# Substitutions in a minibinder against a Pseudoalteromonas STAS domain-containing protein

The target is a STAS domain-containing protein from Pseudoalteromonas.

Target sequence: MFKPHGSWLYSIEPPVIYIKASGCFNREGVLGFVKEVQADLSALPGQSVKQAVINLAEFELITADSLTVAKEYFHGLKARGYERVDYISPSVIAKSMLESIWRGTDMNVHFYSTAQNYIDCYPERDYVKNWL

Starting binder: MTLEEAMADEEARNRMLQAGKDYYQDLKNDGIDHTDELVRFFEKMFDTIDRIGAGEDFSSLDDEEVQLLRFAMAAAN

Modelled complex:
Amino acid sequence: MFKPHGSWLYSIEPPVIYIKASGCFNREGVLGFVKEVQADLSALPGQSVKQAVINLAEFELITADSLTVAKEYFHGLKARGYERVDYISPSVIAKSMLESIWRGTDMNVHFYSTAQNYIDCYPERDYVKNWL
Amino acid sequence: MTLEEAMADEEARNRMLQAGKDYYQDLKNDGIDHTDELVRFFEKMFDTIDRIGAGEDFSSLDDEEVQLLRFAMAAAN
Repeated sequence: MFKPHGSWLYSIEPPVIYIKASGCFNREGVLGFVKEVQADLSALPGQSVKQAVINLAEFELITADSLTVAKEYFHGLKARGYERVDYISPSVIAKSMLESIWRGTDMNVHFYSTAQNYIDCYPERDYVKNWL
Repeated sequence: MTLEEAMADEEARNRMLQAGKDYYQDLKNDGIDHTDELVRFFEKMFDTIDRIGAGEDFSSLDDEEVQLLRFAMAAAN
């Protein structure tokens, strides 16, 4: 049994979930994150969260055996009522992987180079100021 | 083992190179298309490992090249 790798913090402020992912994720880490978020979301009315804002500034990589789990999670977001996913500060490879994961889907996906750039576009989203 | 120590060790370099190649293929197997950006990323990673193996000094690498090698080392572990 492998220990979960990777770190995450999130805050649910409907209709938005703010997520920060750090380090290198293995399969157990991805599953741990998904289980924890879904447990907290289950306490809310269905489809209360419509958008994800995901900080990748400290994200390093995901292991190869975790890619299918991550892809399935992201592809399920539309069915769960998400209308938009915003990524902040992805590495070159992370951005390329995410573009490929979302290609051919109808999810509204955007990339921002820094948290400051994000705040300039969405000043009402005060939580992102914690990422400066 | 530090990245510099790993790059000085032929066996560690070979593991990093193989891990990078395996990860690159795994992206395709999981439906992640090899875009031009991904191709450039991995080709530069492989080239950088090969240059060190051929005798280039680790201190000559720029920040991007070092980050490519850190990715390869993480993939090997």

All structures and binding outcomes here are computer predictions, not measurements.

## Trial 1: Y23F/F71Q

With Y23F/F71Q, the binder is predicted to grip the target worse than the starting design. Its helix 2 loses a hydroxyl, and helix 4 trades an aromatic ring for an amide. Neither design can be placed reliably on the target, so contacts offer no explanation. The start remains the working design.

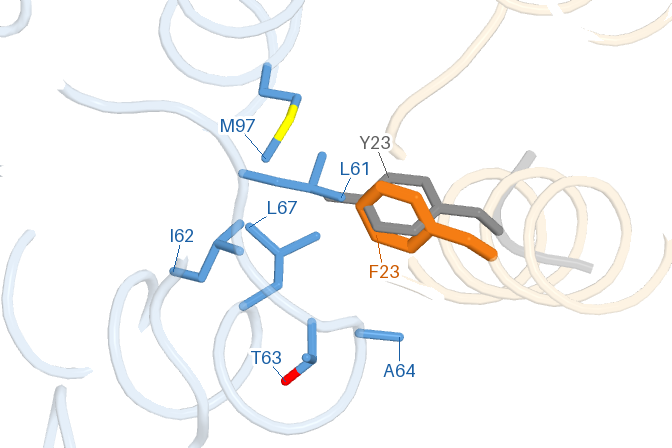
Y23F near target L61, I62 and M97, with the old side chain gray, the new one orange and target residues blue. In every panel, a dashed line is a polar contact in that particular model; only those that persist from model to model count as bonds in the text.

## Trial 2: Y23L

I'd call Y23L a loser for predicted binding. Leucine is hydrophobic but lacks tyrosine's ring and hydroxyl. The binder's placement is still too uncertain to show what is missed, and Y23 stays.

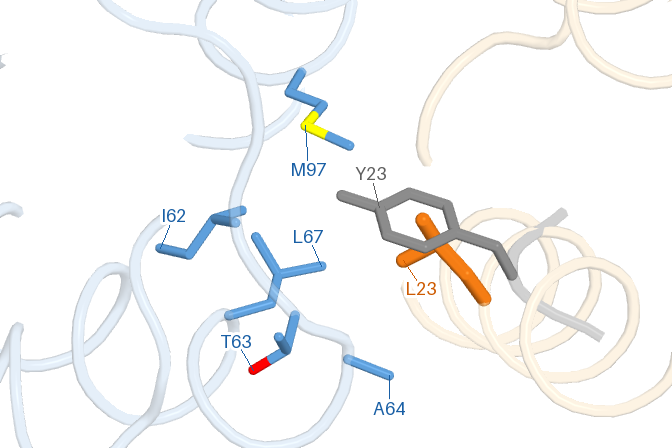
Y23L with target I62, A64 and L67.

## Trial 3: L38I

L38I modifies helix 3, and predicted affinity rises. The binder now takes a definite position, with I38 against target I93 and S96. Isoleucine's branching may suit this helical surface, though there are no reliable earlier contacts to compare. L38I enters the working design.

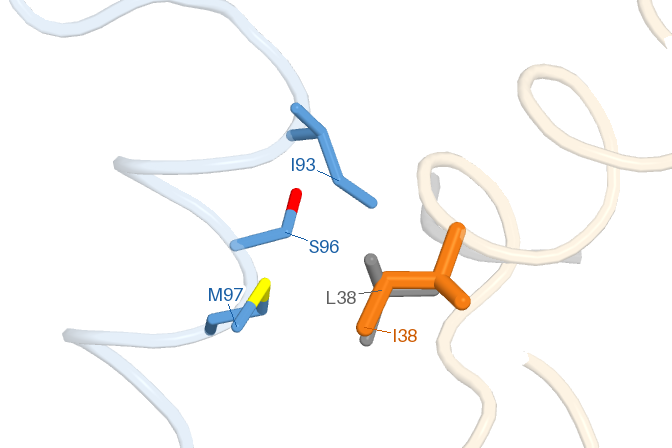
L38I beside target I93, S96 and M97.

## Trial 4: Y23M

With Y23M, the modelled grip is far worse. In the working design, Y23 hydrogen-bonds to the backbone of target I62 and rests against target T63 and A64. With methionine, the binder has no dependable placement, which suggests that tyrosine anchors it to this loop. Y23 is kept.

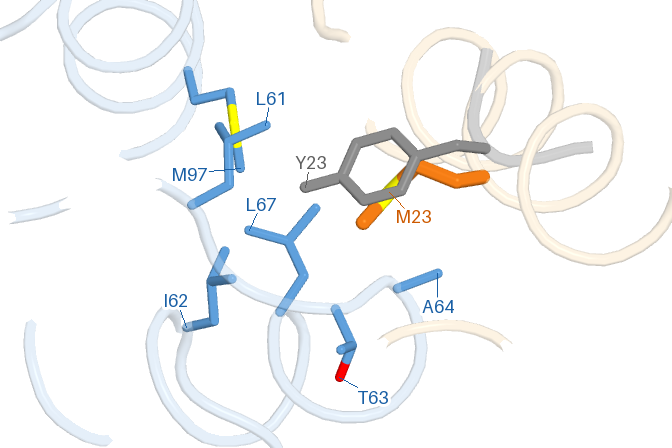
Y23M with target I62, T63 and A64.

## Trial 5: Y23L

I'd call Y23L, now alongside I38, a heavy loser for predicted binding. The binder's position again becomes uncertain. Like methionine, leucine has no side-chain donor for the backbone of target I62, so hydrophobic bulk alone seems insufficient. The working design is unchanged.

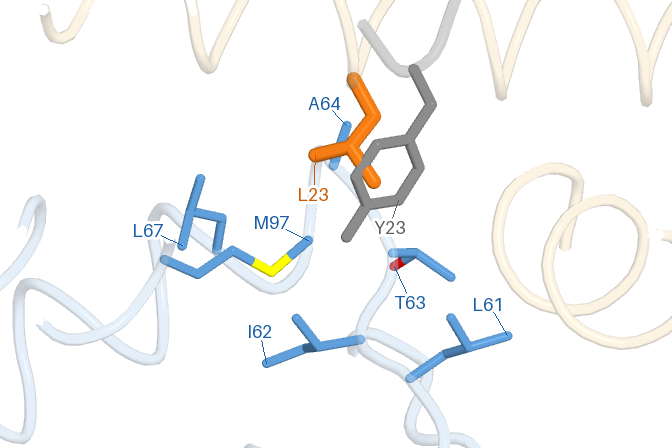
Y23L near target L61, I62 and A64.

## Trial 6: F41I

F41I alters helix 3, and computed affinity rises sharply. F41 touches only target I93, whereas I41 meets both V92 and I93. The smaller, branched side chain may let the helices settle more closely.

Elsewhere, binder E64 gains contact with target V92, binder Q67 hydrogen-bonds to that residue's backbone, and the backbone of binder G31 bonds to target K71. Binder D26 draws away from target A64, and binder I32 from target M97 and S100. F41I is carried forward.

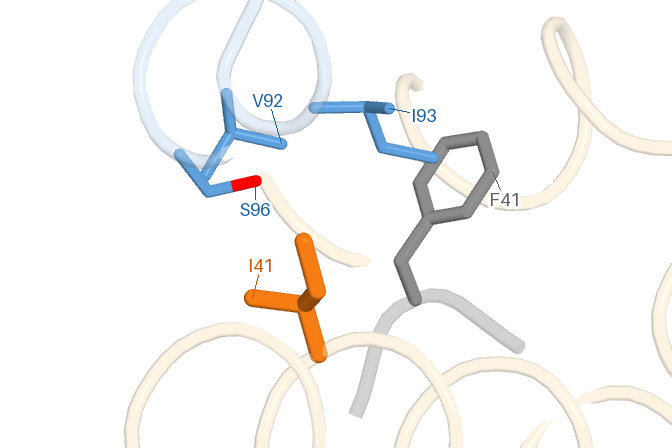
F41I with target V92, I93 and S96.

## Trial 7: I41T/F42L

With I41T/F42L, the binder is expected to hold the target far less well. T41 keeps target I93 and hydrogen-bonds to S96 but gives up V92. L42 reaches target I93, where F42 has no consistent contact.

Among other shifts, binder E37 approaches the like-charged target E99, and binder L68 loses target I93. Poorer hydrophobic packing and charge repulsion could both contribute, but the two substitutions cannot be judged separately. Neither is kept.

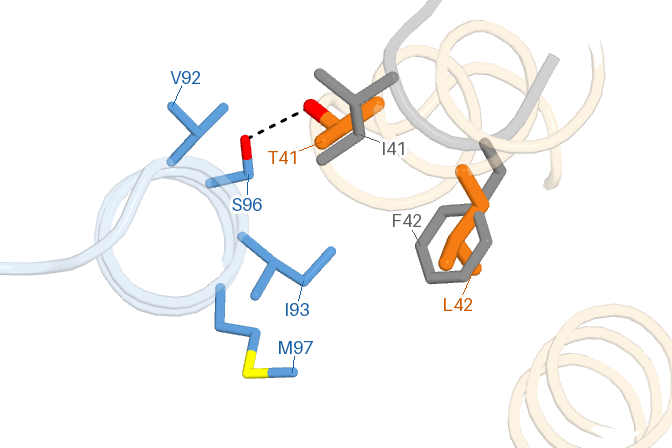
I41T/F42L beside target V92, I93, S96 and M97.

## Trial 8: E37Y

I'd call E37Y a large loss for modelled binding. E37 only grazes target S96 and E99, and Y37 only grazes E99, so local contacts explain little. The cost may be indirect: binder G31 loses its bond to target K71 and binder I32 leaves target I101, although binder L27 gains target A64. E37 stays.

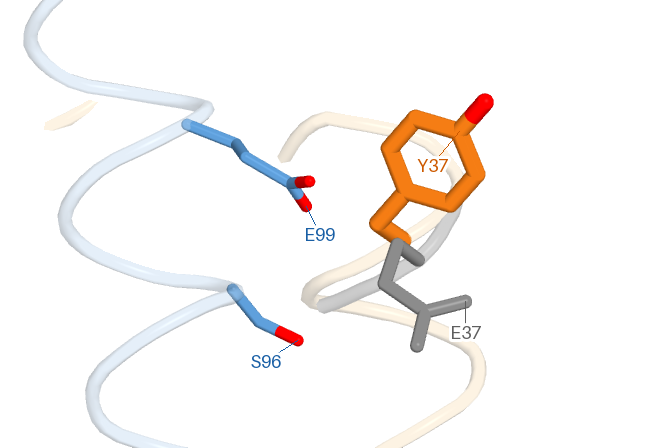
E37Y with target S96 and E99.

## Trial 9: L68M

L68M changes helix 4, and predicted affinity holds about steady. Methionine keeps leucine's contact with target I93 and adds V92, while binder Q67 picks up target S91. The extra contacts bring no evident benefit, and the working design retains L68.

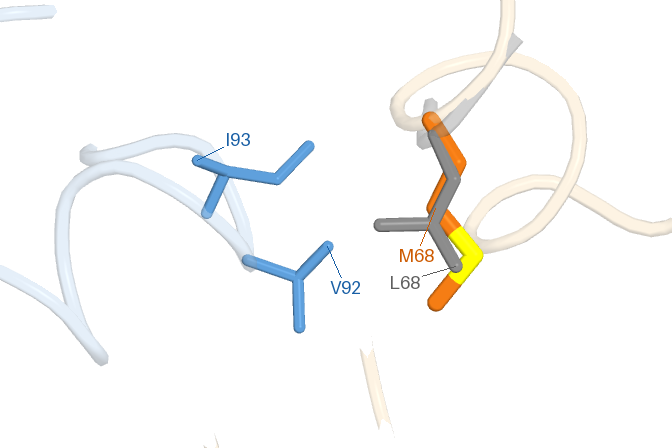
L68M beside target V92 and I93.

## Trial 10: D33T

With D33T, the predicted grip weakens. Binder loop residue D33 makes a backbone hydrogen bond with target S100, which T33 hardly reaches. Binder I32 now bonds to S100 but leaves target I101, and binder G31 loses target K71. The branched threonine may reshape the loop unfavorably, and D33 is retained.

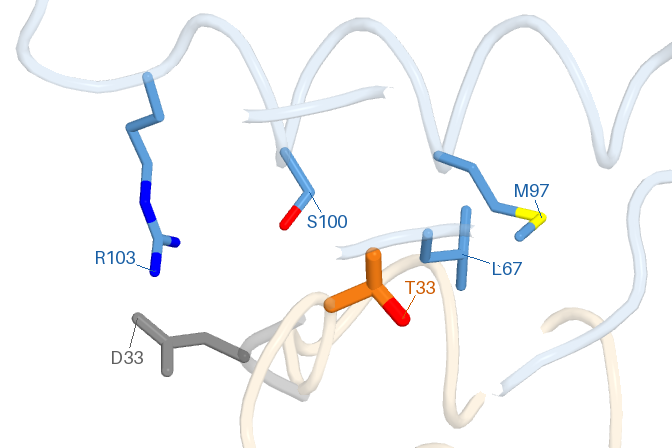
D33T near target M97, S100 and R103.

## Trial 11: D30R/I38N

I'd call D30R/I38N a loser for computed binding. R30 keeps aspartate's contact with target A64 and adds D65, while N38 replaces packing against target S96 with a hydrogen bond. Binder D26 and L27 gain target A64, but the links to target K71 and I101 go. Losing a hydrophobic side chain at 38 may be the cost, though either substitution could be responsible. Both are dropped.

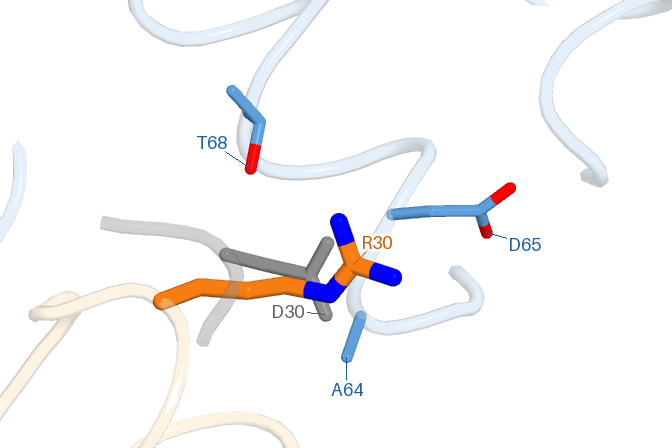
D30R with target A64, D65 and T68.

## Trial 12: T35I

T35I modifies the loop before helix 3, and expected affinity falls. T35 lies against target R103, whereas I35 merely brushes S100, and the bond from binder G31 to target K71 disappears. A small polar residue probably suits this polar edge better. T35 stays.

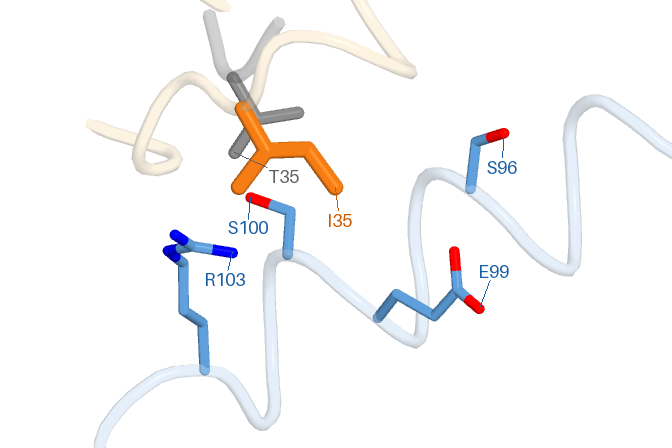
T35I near target S100 and R103.

## Trial 13: D26A/I38L

With D26A/I38L, the binder is predicted to grip better. A26, like D26, makes only glancing contact. L38, the starting residue, keeps isoleucine's contact with target S96 and adds M97. Binder Y23 and L27 both gain target L67, Y23 leaves target T63, and the backbone of binder D30 bonds to target K71.

Fuller hydrophobic packing may explain the gain. Leucine could fit better now that I41 is present, or D26A could outweigh a cost at 38; the pair leaves this open. Both join the working design.

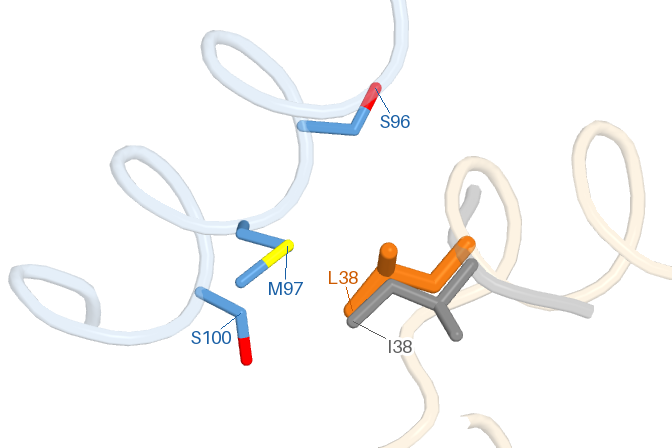
I38L beside target S96, M97 and S100.

## Trial 14: L27I

I'd call L27I a step down in predicted binding. L27 spans target L67 and M97, while I27 reaches only M97. Moving the branch toward the backbone appears to break a bridge between two target helices. L27 is kept.

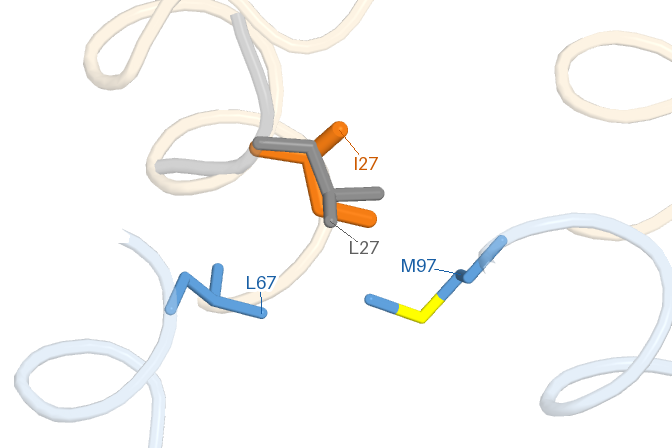
L27I with target L67 and M97.

## Trial 15: D30A

D30A trims a side chain on helix 2, and modelled affinity rises. Alanine gives up the hydrogen bond to target T68 but preserves the packing against L67 and the backbone bond to K71. Holding a charge beside the hydrophobic L67 may cost more than the lost bond repays. D30A is carried forward.

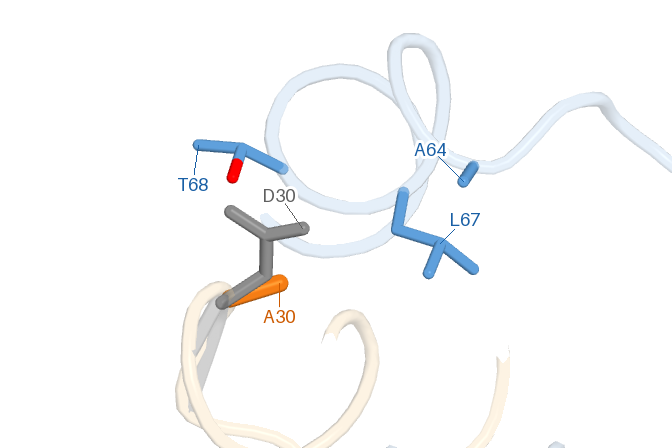
D30A near target A64, L67 and T68.

## Trial 16: E37Y

With E37Y on this working design, the computed grip is again worse. Y37 lies against target S96, which E37 only skims, and binder Q67 shifts its packing from target V92 to S91. These contacts do not clearly explain the decline. E37 remains.

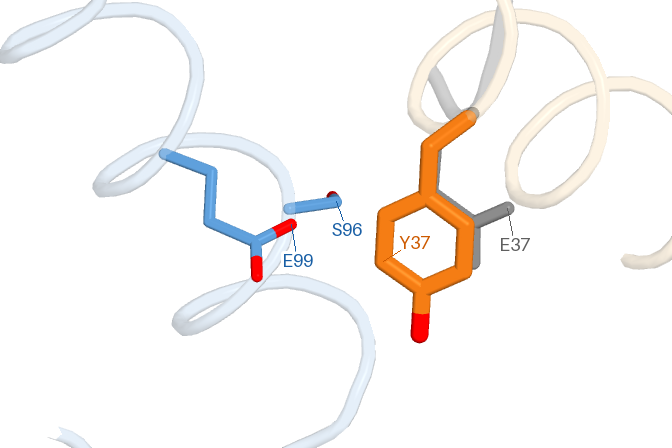
E37Y beside target S96 and E99.

## Trial 17: L38Q

I'd call L38Q a loser for expected binding. Glutamine keeps target S96 but loses M97, and binder D33 loses a salt bridge to target R103. An amide is probably a poorer partner than leucine for methionine's nonpolar side chain. L38 stays.

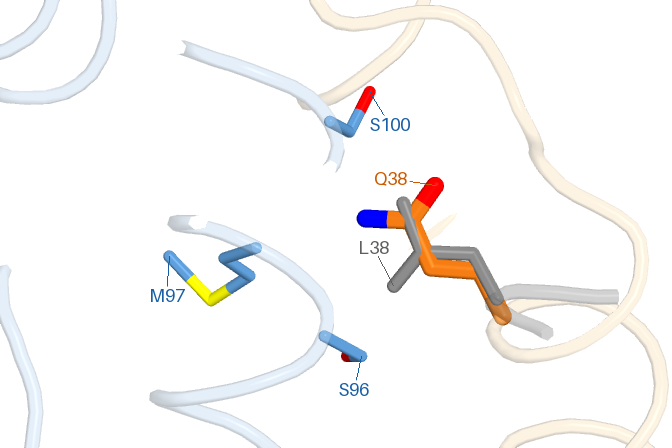
L38Q with target S96, M97 and S100.

## Trial 18: A30S

A30S adds a hydroxyl, and predicted affinity is about unchanged. Serine keeps alanine's contacts with target L67 and K71 and restores the hydrogen bond to T68, while binder D33 loses its salt bridge to target R103. These changes may offset each other, or both may matter little. The working design keeps A30.

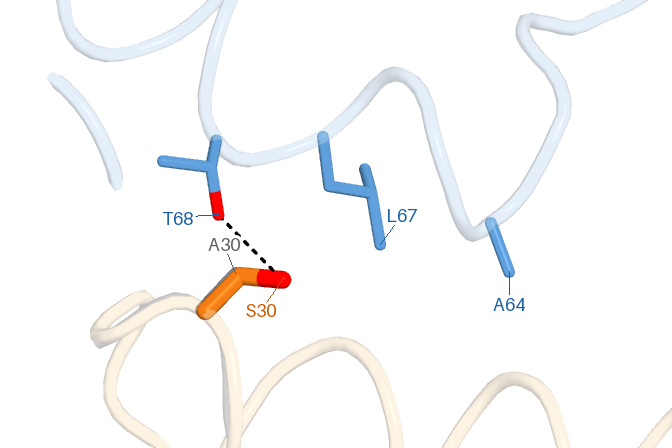
A30S beside target A64, L67 and T68.

## Trial 19: L38Y

With L38Y, the binder is predicted to grip far worse. Tyrosine touches target S96 and M97 as leucine does, but binder D33 loses its salt bridge to target R103 and binder T35 comes off target S100. The bulky ring may push the neighboring binder loop away. L38 is retained.

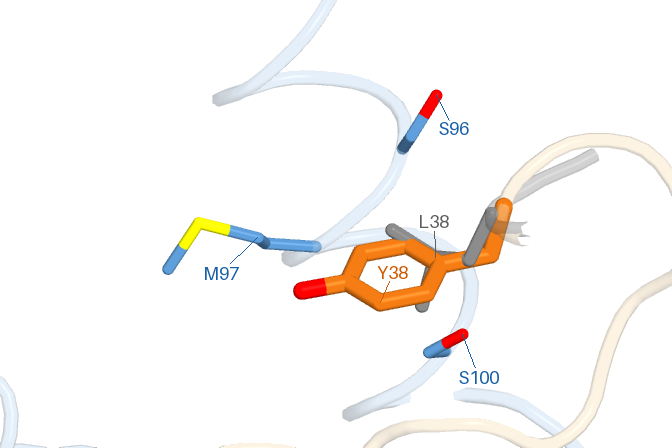
L38Y near target S96, M97 and S100.

## The resulting design: D26A/D30A/F41I

The best design in the series carries D26A/D30A/F41I, with position 38 back at leucine. It has a confidently modelled interface and is predicted to bind far better than the start.

Final binder: MTLEEAMADEEARNRMLQAGKDYYQALKNAGIDHTDELVRIFEKMFDTIDRIGAGEDFSSLDDEEVQLLRFAMAAAN

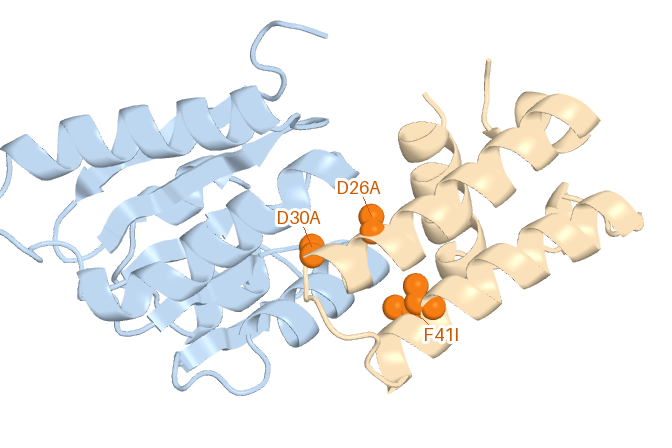
The final complex, with the target pale blue, the binder pale orange and the D26A/D30A/F41I side chains as orange spheres.

## What this target wants from a binder

The predictions favor closely fitted hydrophobic side chains, supported by hydrogen bonds to the target's backbone. On binder helix 2, they favor tyrosine at 23, which bonds to target I62 and lies against A64, L67 and M97. Leucine at 27 bridges target L67 and M97. Position 30 does best small and uncharged, with alanine and serine about equal.

On helix 3, isoleucine at 41 covers target V92 and I93 and gives the largest predicted gain from one substitution. Position 38 suits a medium aliphatic residue against target S96, and the choice between leucine and isoleucine may depend on its neighbors. Binder F42, E64, Q67, F71 and A74 complete the surface over target L61, V92 and I93, though none is varied alone. In the binder's loop, I32 meets target L67 and I101, and the predictions favor keeping the polar D33 and T35 beside target S100 and R103.

The predictions argue against leucine or methionine at 23, isoleucine at 27 or 35, aspartate at 30, threonine at 33, glutamine at 38, and tyrosine at 37 or 38. An added contact or hydrogen bond does not reliably improve modelled binding, especially when it comes at the expense of existing hydrophobic packing.